Fitting a Nanobody to a DUF1579 Domain-Containing Protein

A tryptophan on a strand of the target, flanked by a proline and a phenylalanine, was the landmark of this binding site. The target was a DUF1579 domain-containing protein from Pseudomonadota, and the binder was a nanobody of 126 residues. All structures were computed rather than measured, and each outcome came from comparing predicted interfaces.

Target sequence: MIKWLLILIFLSAASAQEPTLKSQNSNPCDQANYHDFDFWVGNWAVYGDLDKSGPLLGTNRITKSQGGCLITEHWTSANGNTGTSMNFYDGSQNKWVQHWVSQDGISISYSGGLDNDSMVLTGKIYYANRDDHPIRDFKGKWTPLDDGVVKQHFEESIDGGESWQPWFTGYYFQQTETK

Starting nanobody: QVQLQESGGGLVQAGGSLRLSCAASERIRNFDAMGWFRQGPGKEREFAAAINISGGSTYYADSVKGRFTISRDNDKNTVYLQMNSLKPDDTAVYYCAAAPRGFSGPPELLNMYFYWGQGTQVTVSS

Residues are numbered sequentially along each chain, not by an antibody scheme. In the starting model, the nanobody's third binding loop, CDR3, made backbone hydrogen bonds with that tryptophan, the target's Trp167, and with nearby Thr169. It also rested on the target's Leu57 and formed salt bridges with its Asp49 and Arg130. Each mutant was built from the current lead, initially the starting nanobody, and compared with it. All mutations were in the nanobody, and in CDR3 unless noted.

The first mutant had arginine in place of both Gly102 and Glu108, and phenylalanine in place of Leu109. The prediction was sharply reduced binding. Gly102 had paired backbones with the target's Thr169, Glu108 had formed the bridge to its Arg130, and Leu109 had only grazed the surface. No reliable pose emerged. Crowding at 102 or charge repulsion at 108 could have been responsible.

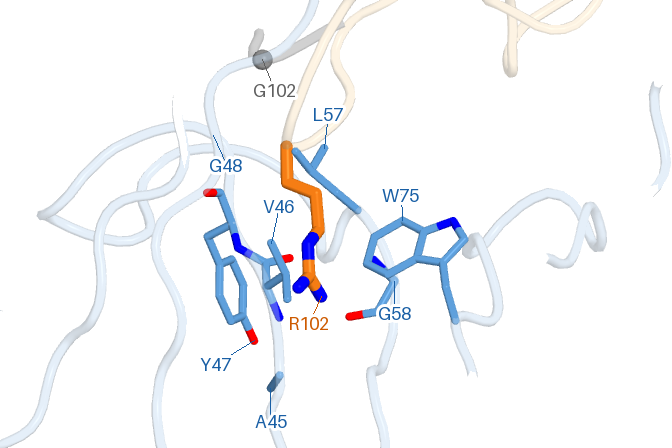
Arginine in place of Gly102, overlaid on the earlier pose near the target's Tyr47, Gly48 and Leu57, with the old side chain gray, the new one orange and target residues blue, as in all close-ups. Here and below, any dashes link polar atoms that lie close in one sampled model; only those that persist from model to model count as bonds in the text.

Introduced together, serine in place of Arg29 (CDR1), leucine in place of Ile53 (CDR2) and asparagine in place of Pro106 were a major predicted setback. Positions 29 and 53 had no lasting target contact before or after. Pro106 had nestled against the target's Tyr127 and Trp167, which asparagine only brushed, and Glu108 stopped packing against the target's Arg130. This cast suspicion on position 106 without isolating it.

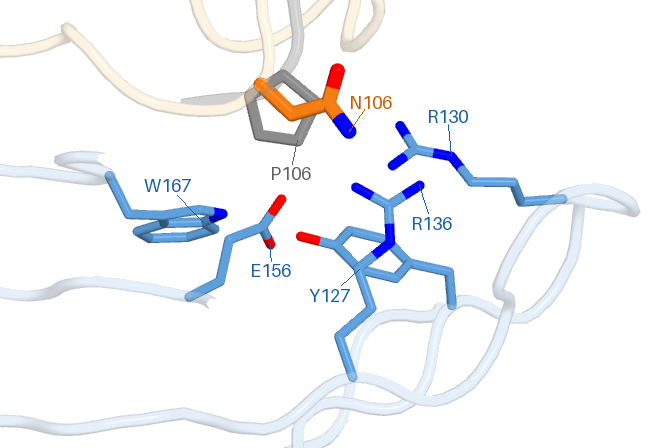
Asparagine in place of Pro106, near the target's Tyr127, Arg130 and Trp167.

With valine in place of Pro100, lysine in place of Gly102 and glutamate in place of Ser104, the nanobody fell far short of the current lead in the modelling. Pro100 had lain against the target's Pro55 and Leu57, while Gly102 and Ser104 had paired with the backbone of its Thr169 and Trp167. The mutant could not be placed with confidence, and any of these lost residues might have mattered.

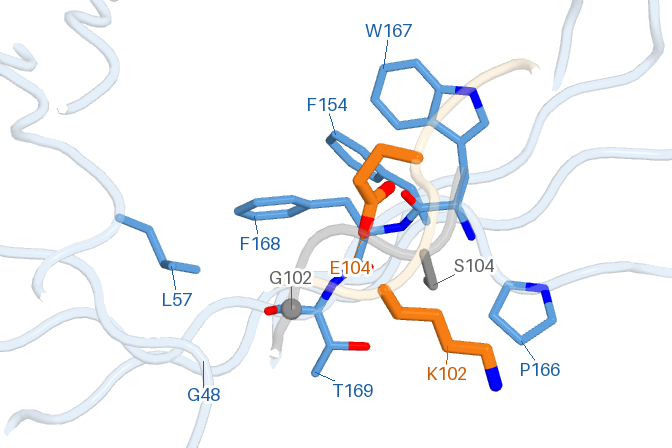
Glutamate in place of Ser104 and lysine in place of Gly102, overlaid on the earlier pose beside the target's Pro166 to Thr169.

Histidine in place of Arg101 gave a much looser predicted hold than the current lead's. Arginine had formed a salt bridge with the target's Asp49, whereas histidine merely skimmed its Gly48, Asp49 and Leu57. Being shorter and mostly uncharged at neutral pH, histidine was probably a poor partner for that carboxylate.

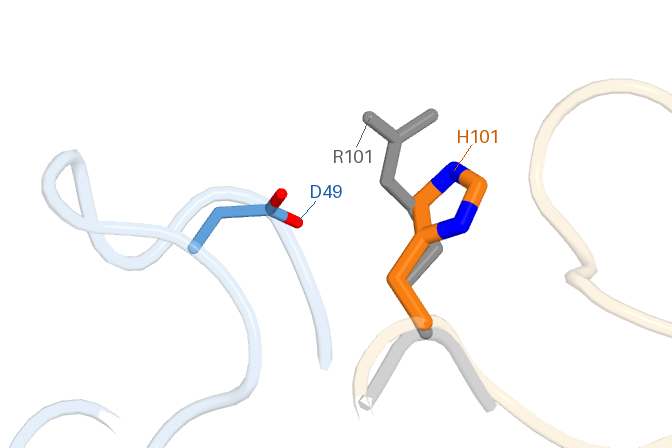
Histidine in place of Arg101, with the target's Asp49.

The mutant with aspartate in place of Glu108 was predicted to bind more strongly, and became the current lead. Aspartate gave up glutamate's packing against the target's Arg130 but kept the salt bridge, and the nanobody's Ser104 gained a hydrogen bond to the backbone of the target's Pro166. The same charge on a shorter arm may have let the loop settle more comfortably.

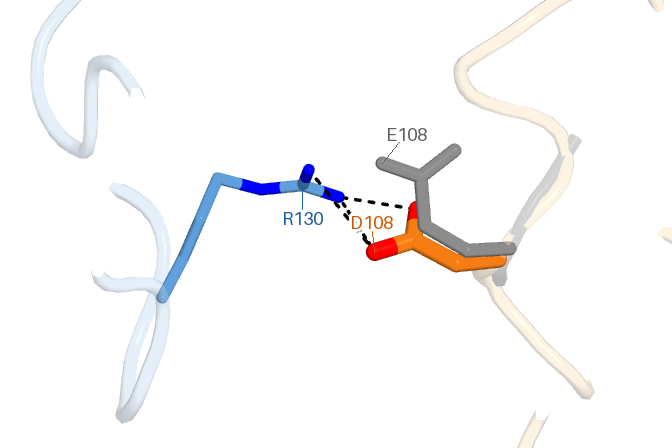
Aspartate in place of Glu108, with the target's Arg130.

Tyrosine in place of Phe103 was classed as neutral for predicted affinity, and was not kept. Both rings rested on the target's Leu57 and Phe168. The added hydroxyl hydrogen-bonded to the target's Ser77, but a new hydrogen bond often only repays the cost of shedding water.

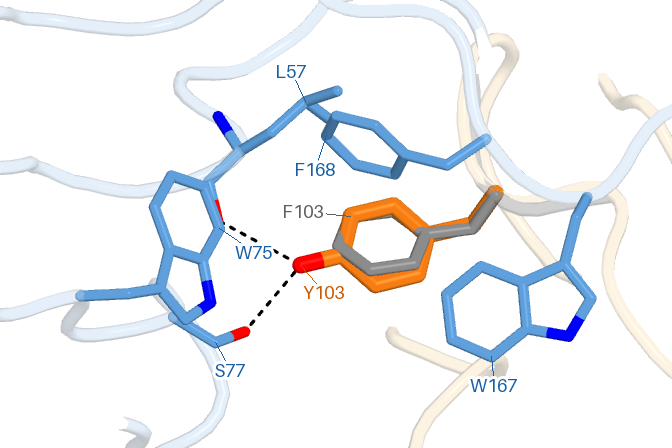
Tyrosine in place of Phe103, among the target's Leu57, Ser77 and Phe168.

For phenylalanine in place of Tyr113, the prediction was a large loss of binding. Tyr113 had made a backbone hydrogen bond to the target's Asn79. Phenylalanine hardly reached that residue, and the nanobody shifted on the target. The contacts did not explain why removing a side-chain hydroxyl should break a backbone bond, though the hydroxyl may have helped shape the loop.

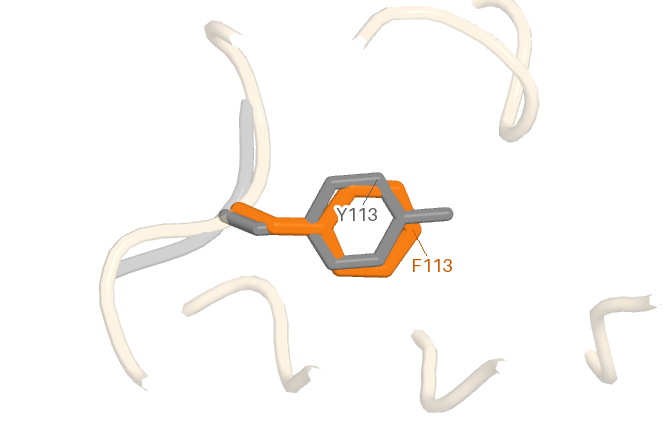
Phenylalanine in place of Tyr113, with no target residue near enough to be drawn.

Alanine in place of Pro106, asparagine in place of Asp108 and valine in place of Leu110 together dealt predicted binding a severe setback. Pro106 had sat against the target's Tyr127, Glu156 and Trp167, Asp108 had paired with its Arg130, and Leu110 had made no consistent contact. The model found no dependable pose. Losing the proline ring and losing the negative charge were both plausible causes.

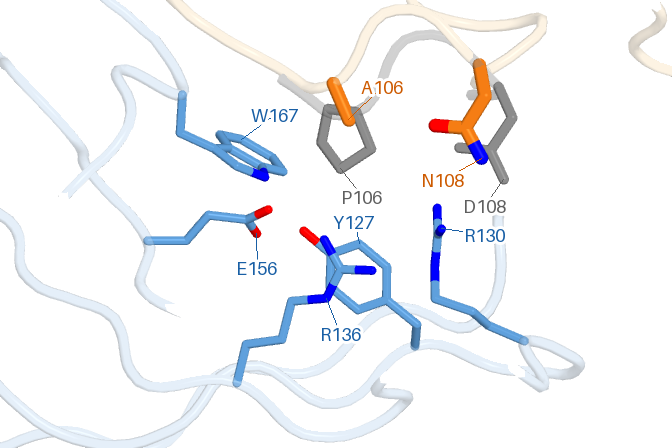
Alanine in place of Pro106 and asparagine in place of Asp108, overlaid on the earlier pose near the target's Tyr127, Arg130 and Trp167.

A mutant carrying leucine in place of Arg101, isoleucine in place of Gly102 and proline in place of Ser104 badly underperformed the current lead in the prediction, and its pose was uncertain. Arg101 touched the target only lightly in this lead, but Gly102 and Ser104 bonded to the backbone of the target's Pro166, Trp167 and Thr169. Proline lacks an amide hydrogen and isoleucine is bulky, so either could have upset that pairing.

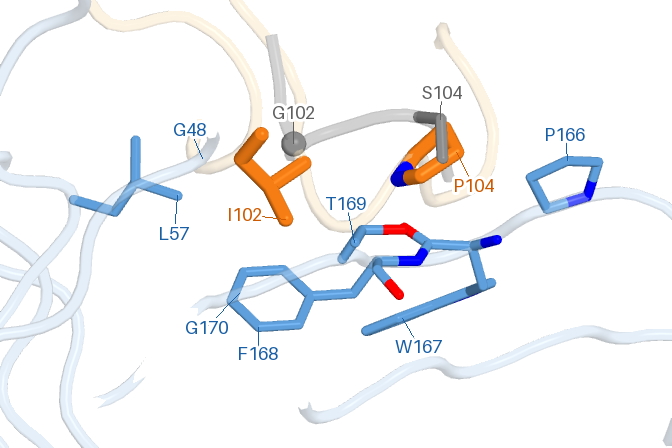
Isoleucine in place of Gly102 and proline in place of Ser104, overlaid on the earlier pose along the target's Pro166 to Gly170.

With tyrosine in place of Phe103, serine in place of Asn111 and arginine in place of Met112, the predicted hold was firmer, and this mutant became the current lead. Tyr103 still rested on the target's Leu57 and Phe168. Ser111 kept the hydrogen bonds to the target's Asn79 and Asp104, but packed against Asp104 instead of Asn81. Arg112 lost methionine's contact with the target's Trp167, and Leu109 left its Tyr127. Tyrosine alone had been neutral, which pointed to positions 111 and 112 or to the combination, but the contacts offered no clear reason for the gain.

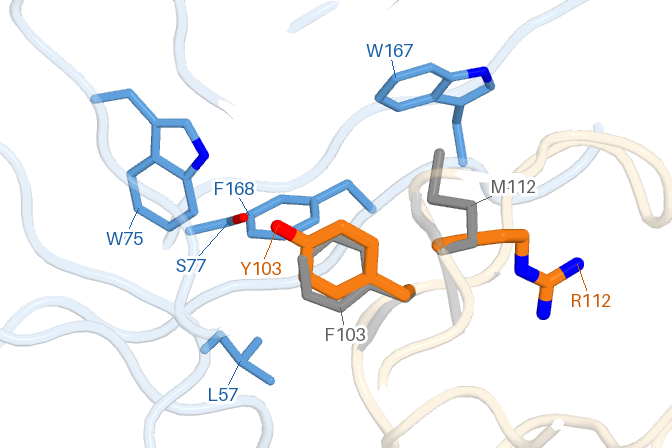
Tyrosine in place of Phe103 and arginine in place of Met112, with the target's Leu57, Trp167 and Phe168.

The mutant with aspartate in place of Phe114 was a far weaker predicted binder than the current lead. The ring had covered the target's Leu57, Ala78 and Asn79, while aspartate only grazed Asn79. The pose moved, and the nanobody's Ser104, Ser111 and Tyr113 each lost a hydrogen bond. A small, charged group apparently could not replace a hydrophobic anchor.

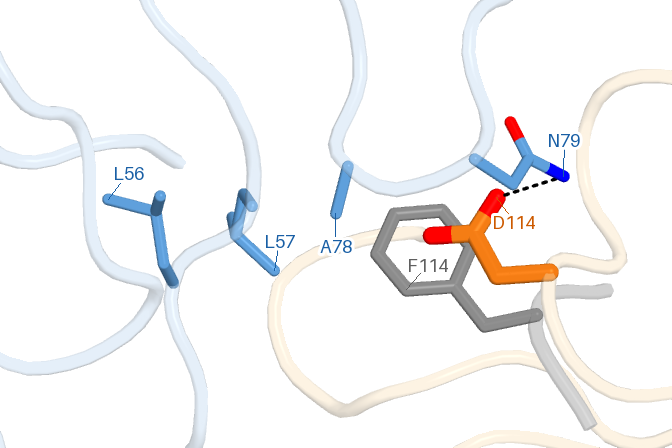
Aspartate in place of Phe114, near the target's Leu57, Ala78 and Asn79.

Arginine in place of Tyr113 was classed as strongly reducing predicted affinity. No trustworthy pose was found in which to look for the old backbone bond to the target's Asn79. Since phenylalanine had also fared poorly, the position seemed to need both ring and hydroxyl, perhaps to support the loop.

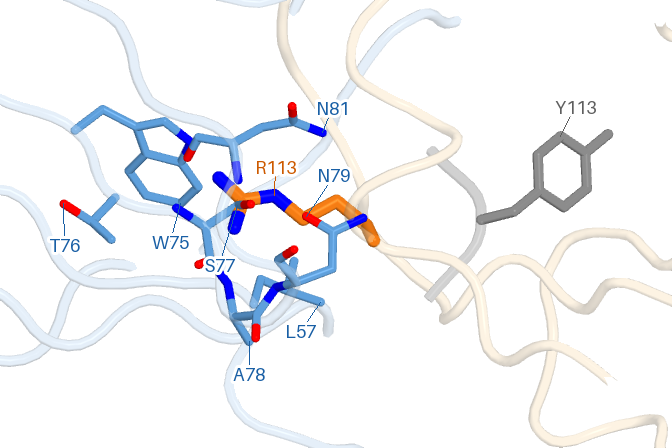
Arginine in place of Tyr113, overlaid on the earlier pose near the target's Trp75, Ser77 and Asn79.

Asparagine in place of Phe114 was predicted to cut binding sharply. It packed against the target's Asn79 but no longer against Leu57 or Ala78, and the nanobody's Ser104 and Ser111 each lost a hydrogen bond. Asparagine is uncharged, so the earlier result with aspartate probably reflected the missing ring more than the added charge.

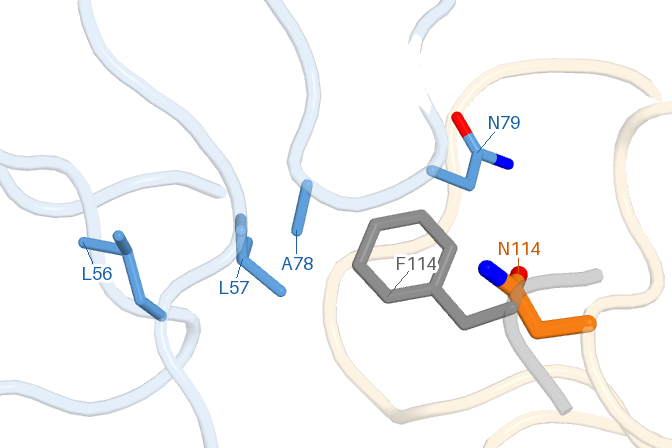
Asparagine in place of Phe114, near the target's Leu57, Ala78 and Asn79.

Leucine in place of Gly102, lysine in place of Tyr103 and alanine in place of Ser111 amounted to a large step backward in predicted binding. The original residues had engaged the target's Thr169, its Leu57 and Phe168, and its Asn79 and Asp104, respectively. The mutant had no convincing pose, and the effects of added bulk, a lost ring and a lost hydroxyl could not be separated.

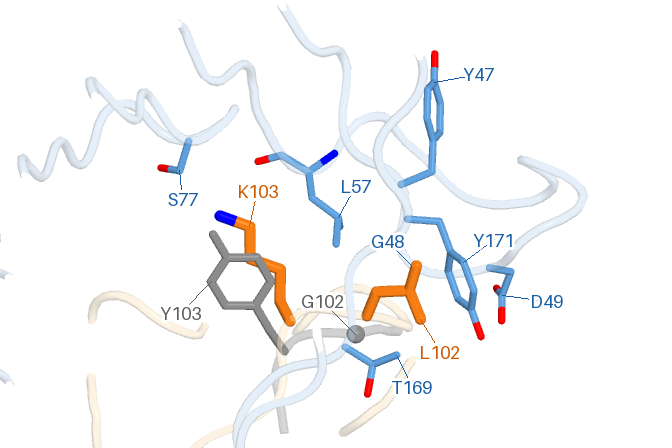
Leucine in place of Gly102 and lysine in place of Tyr103, overlaid on the earlier pose near the target's Gly48, Leu57 and Thr169.

Given tyrosine in place of Arg101, lysine in place of Pro106 and valine in place of Phe114, the nanobody was predicted to trail the current lead by a wide margin, and its placement was unresolved. The mutations removed the charge paired with the target's Asp49 and the ring covering its Leu57 and Ala78. They also put a positive side chain where proline had touched the target's Arg130. Each was a credible liability.

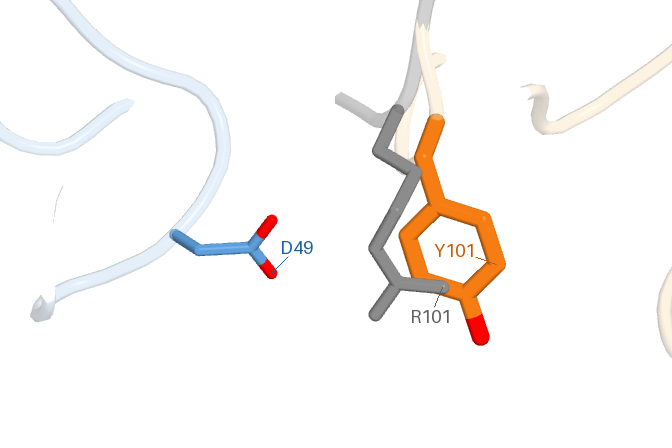
Tyrosine in place of Arg101, overlaid on the earlier pose with the target's Asp49.

With asparagine in place of Gly102, phenylalanine in place of Tyr103 and lysine in place of Ser111, the modelled hold was far looser. Asn102 kept the backbone bond to the target's Thr169 and added contacts with its Gly48. Lys111 formed a salt bridge with the target's Asp104 but lost the bond to its Asn79. Phe103 left the target's Leu57 for Trp167, Ser104 lost a bond to that tryptophan, and Leu109 left the target's Ile106. The new contacts seemed to come at the expense of the loop's original fit.

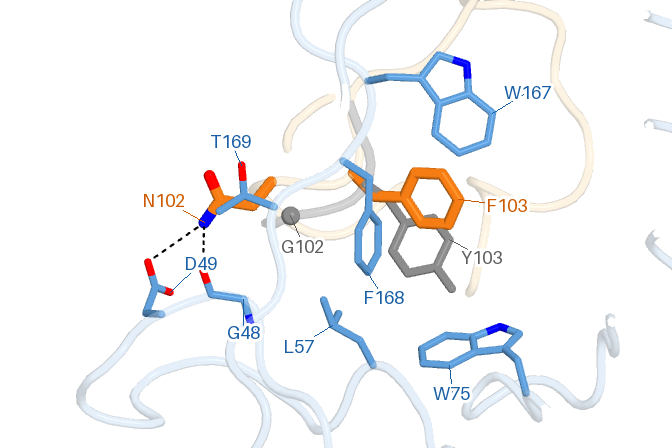
Asparagine in place of Gly102 and phenylalanine in place of Tyr103, near the target's Gly48, Leu57, Trp167 and Thr169.

The mutant with arginine in place of Tyr103, glutamine in place of Ser104 and aspartate in place of Pro106 was much like the current lead in predicted binding, and was not kept. Arg103 abandoned the target's Leu57 and Phe168 for Trp167, and Gln104 added hydrogen bonds to the target's Phe168 and Thr169. Asp106 lost proline's aromatic contacts and formed salt bridges with the target's Arg130 and Arg136, though it lay near the like-charged Glu156. Gly105 switched its backbone bond from the target's Trp167 to Pro166, and Ser111 lost its bond to the target's Asn79. Polar gains appeared to offset the losses.

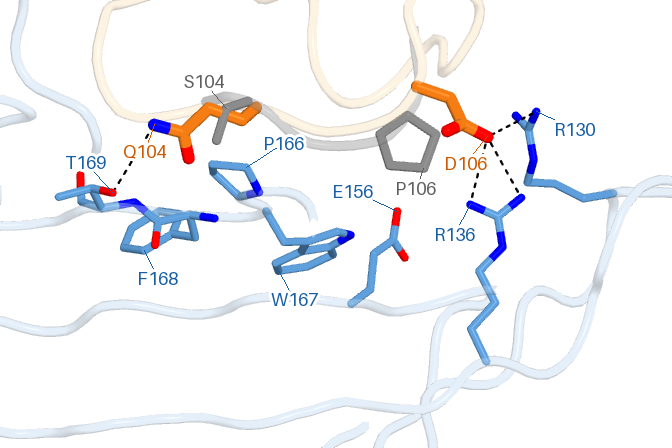
Glutamine in place of Ser104 and aspartate in place of Pro106, with the target's Arg130, Arg136, Glu156 and Pro166 to Thr169.

Threonine in place of Gly102 was classed as markedly reducing predicted affinity. It kept the backbone bond to the target's Thr169, added another hydrogen bond there and packed against the target's Gly48, while Ser111 gained contact with the target's Asn81. However, the neighboring Tyr103 came away from the target's Leu57. The same had happened to the ring at 103 in the Asn102 mutant, suggesting that a side chain at 102 displaced the loop even while adding contacts.

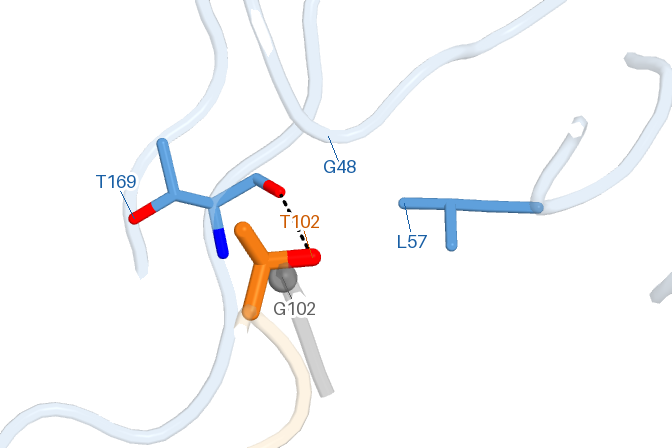
Threonine in place of Gly102, with the target's Gly48, Leu57 and Thr169.

The best design overall carried tyrosine in place of Phe103, aspartate in place of Glu108, serine in place of Asn111 and arginine in place of Met112. It was predicted to bind better than the starting nanobody, and its interface was modelled with confidence.

Final nanobody: QVQLQESGGGLVQAGGSLRLSCAASERIRNFDAMGWFRQGPGKEREFAAAINISGGSTYYADSVKGRFTISRDNDKNTVYLQMNSLKPDDTAVYYCAAAPRGYSGPPDLLSRYFYWGQGTQVTVSS

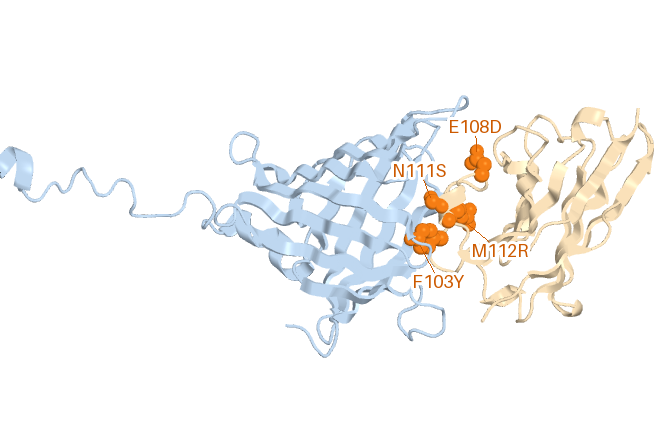
The final complex, with the target pale blue, the nanobody pale orange and the side chains that differ from the start shown as orange spheres.

The predictions favored a CDR3 whose backbone, at positions 102, 104 and 105, paired with the target's strand from Pro166 to Thr169. Glycine was preferred at 102, where every mutant bearing a side chain fared far worse, although only threonine was tested alone. The target's Leu57 was best covered by Pro100, either phenylalanine or tyrosine at 103, and Phe114. On the charged side of the ledger, the models favored arginine at 101 for the target's Asp49 and aspartate over glutamate at 108 for its Arg130. Near the target's Asn79 and Asp104, they favored keeping Tyr113 and accommodated a small hydrogen-bonding residue at 111. Proline suited position 106, beside the target's Tyr127 and Trp167, though aspartate was tolerated together with Arg103 and Gln104. The predictions argued against enlarging Gly102, giving up the charge at 101 or 108, replacing Tyr113 even with phenylalanine, and putting small polar residues at 114.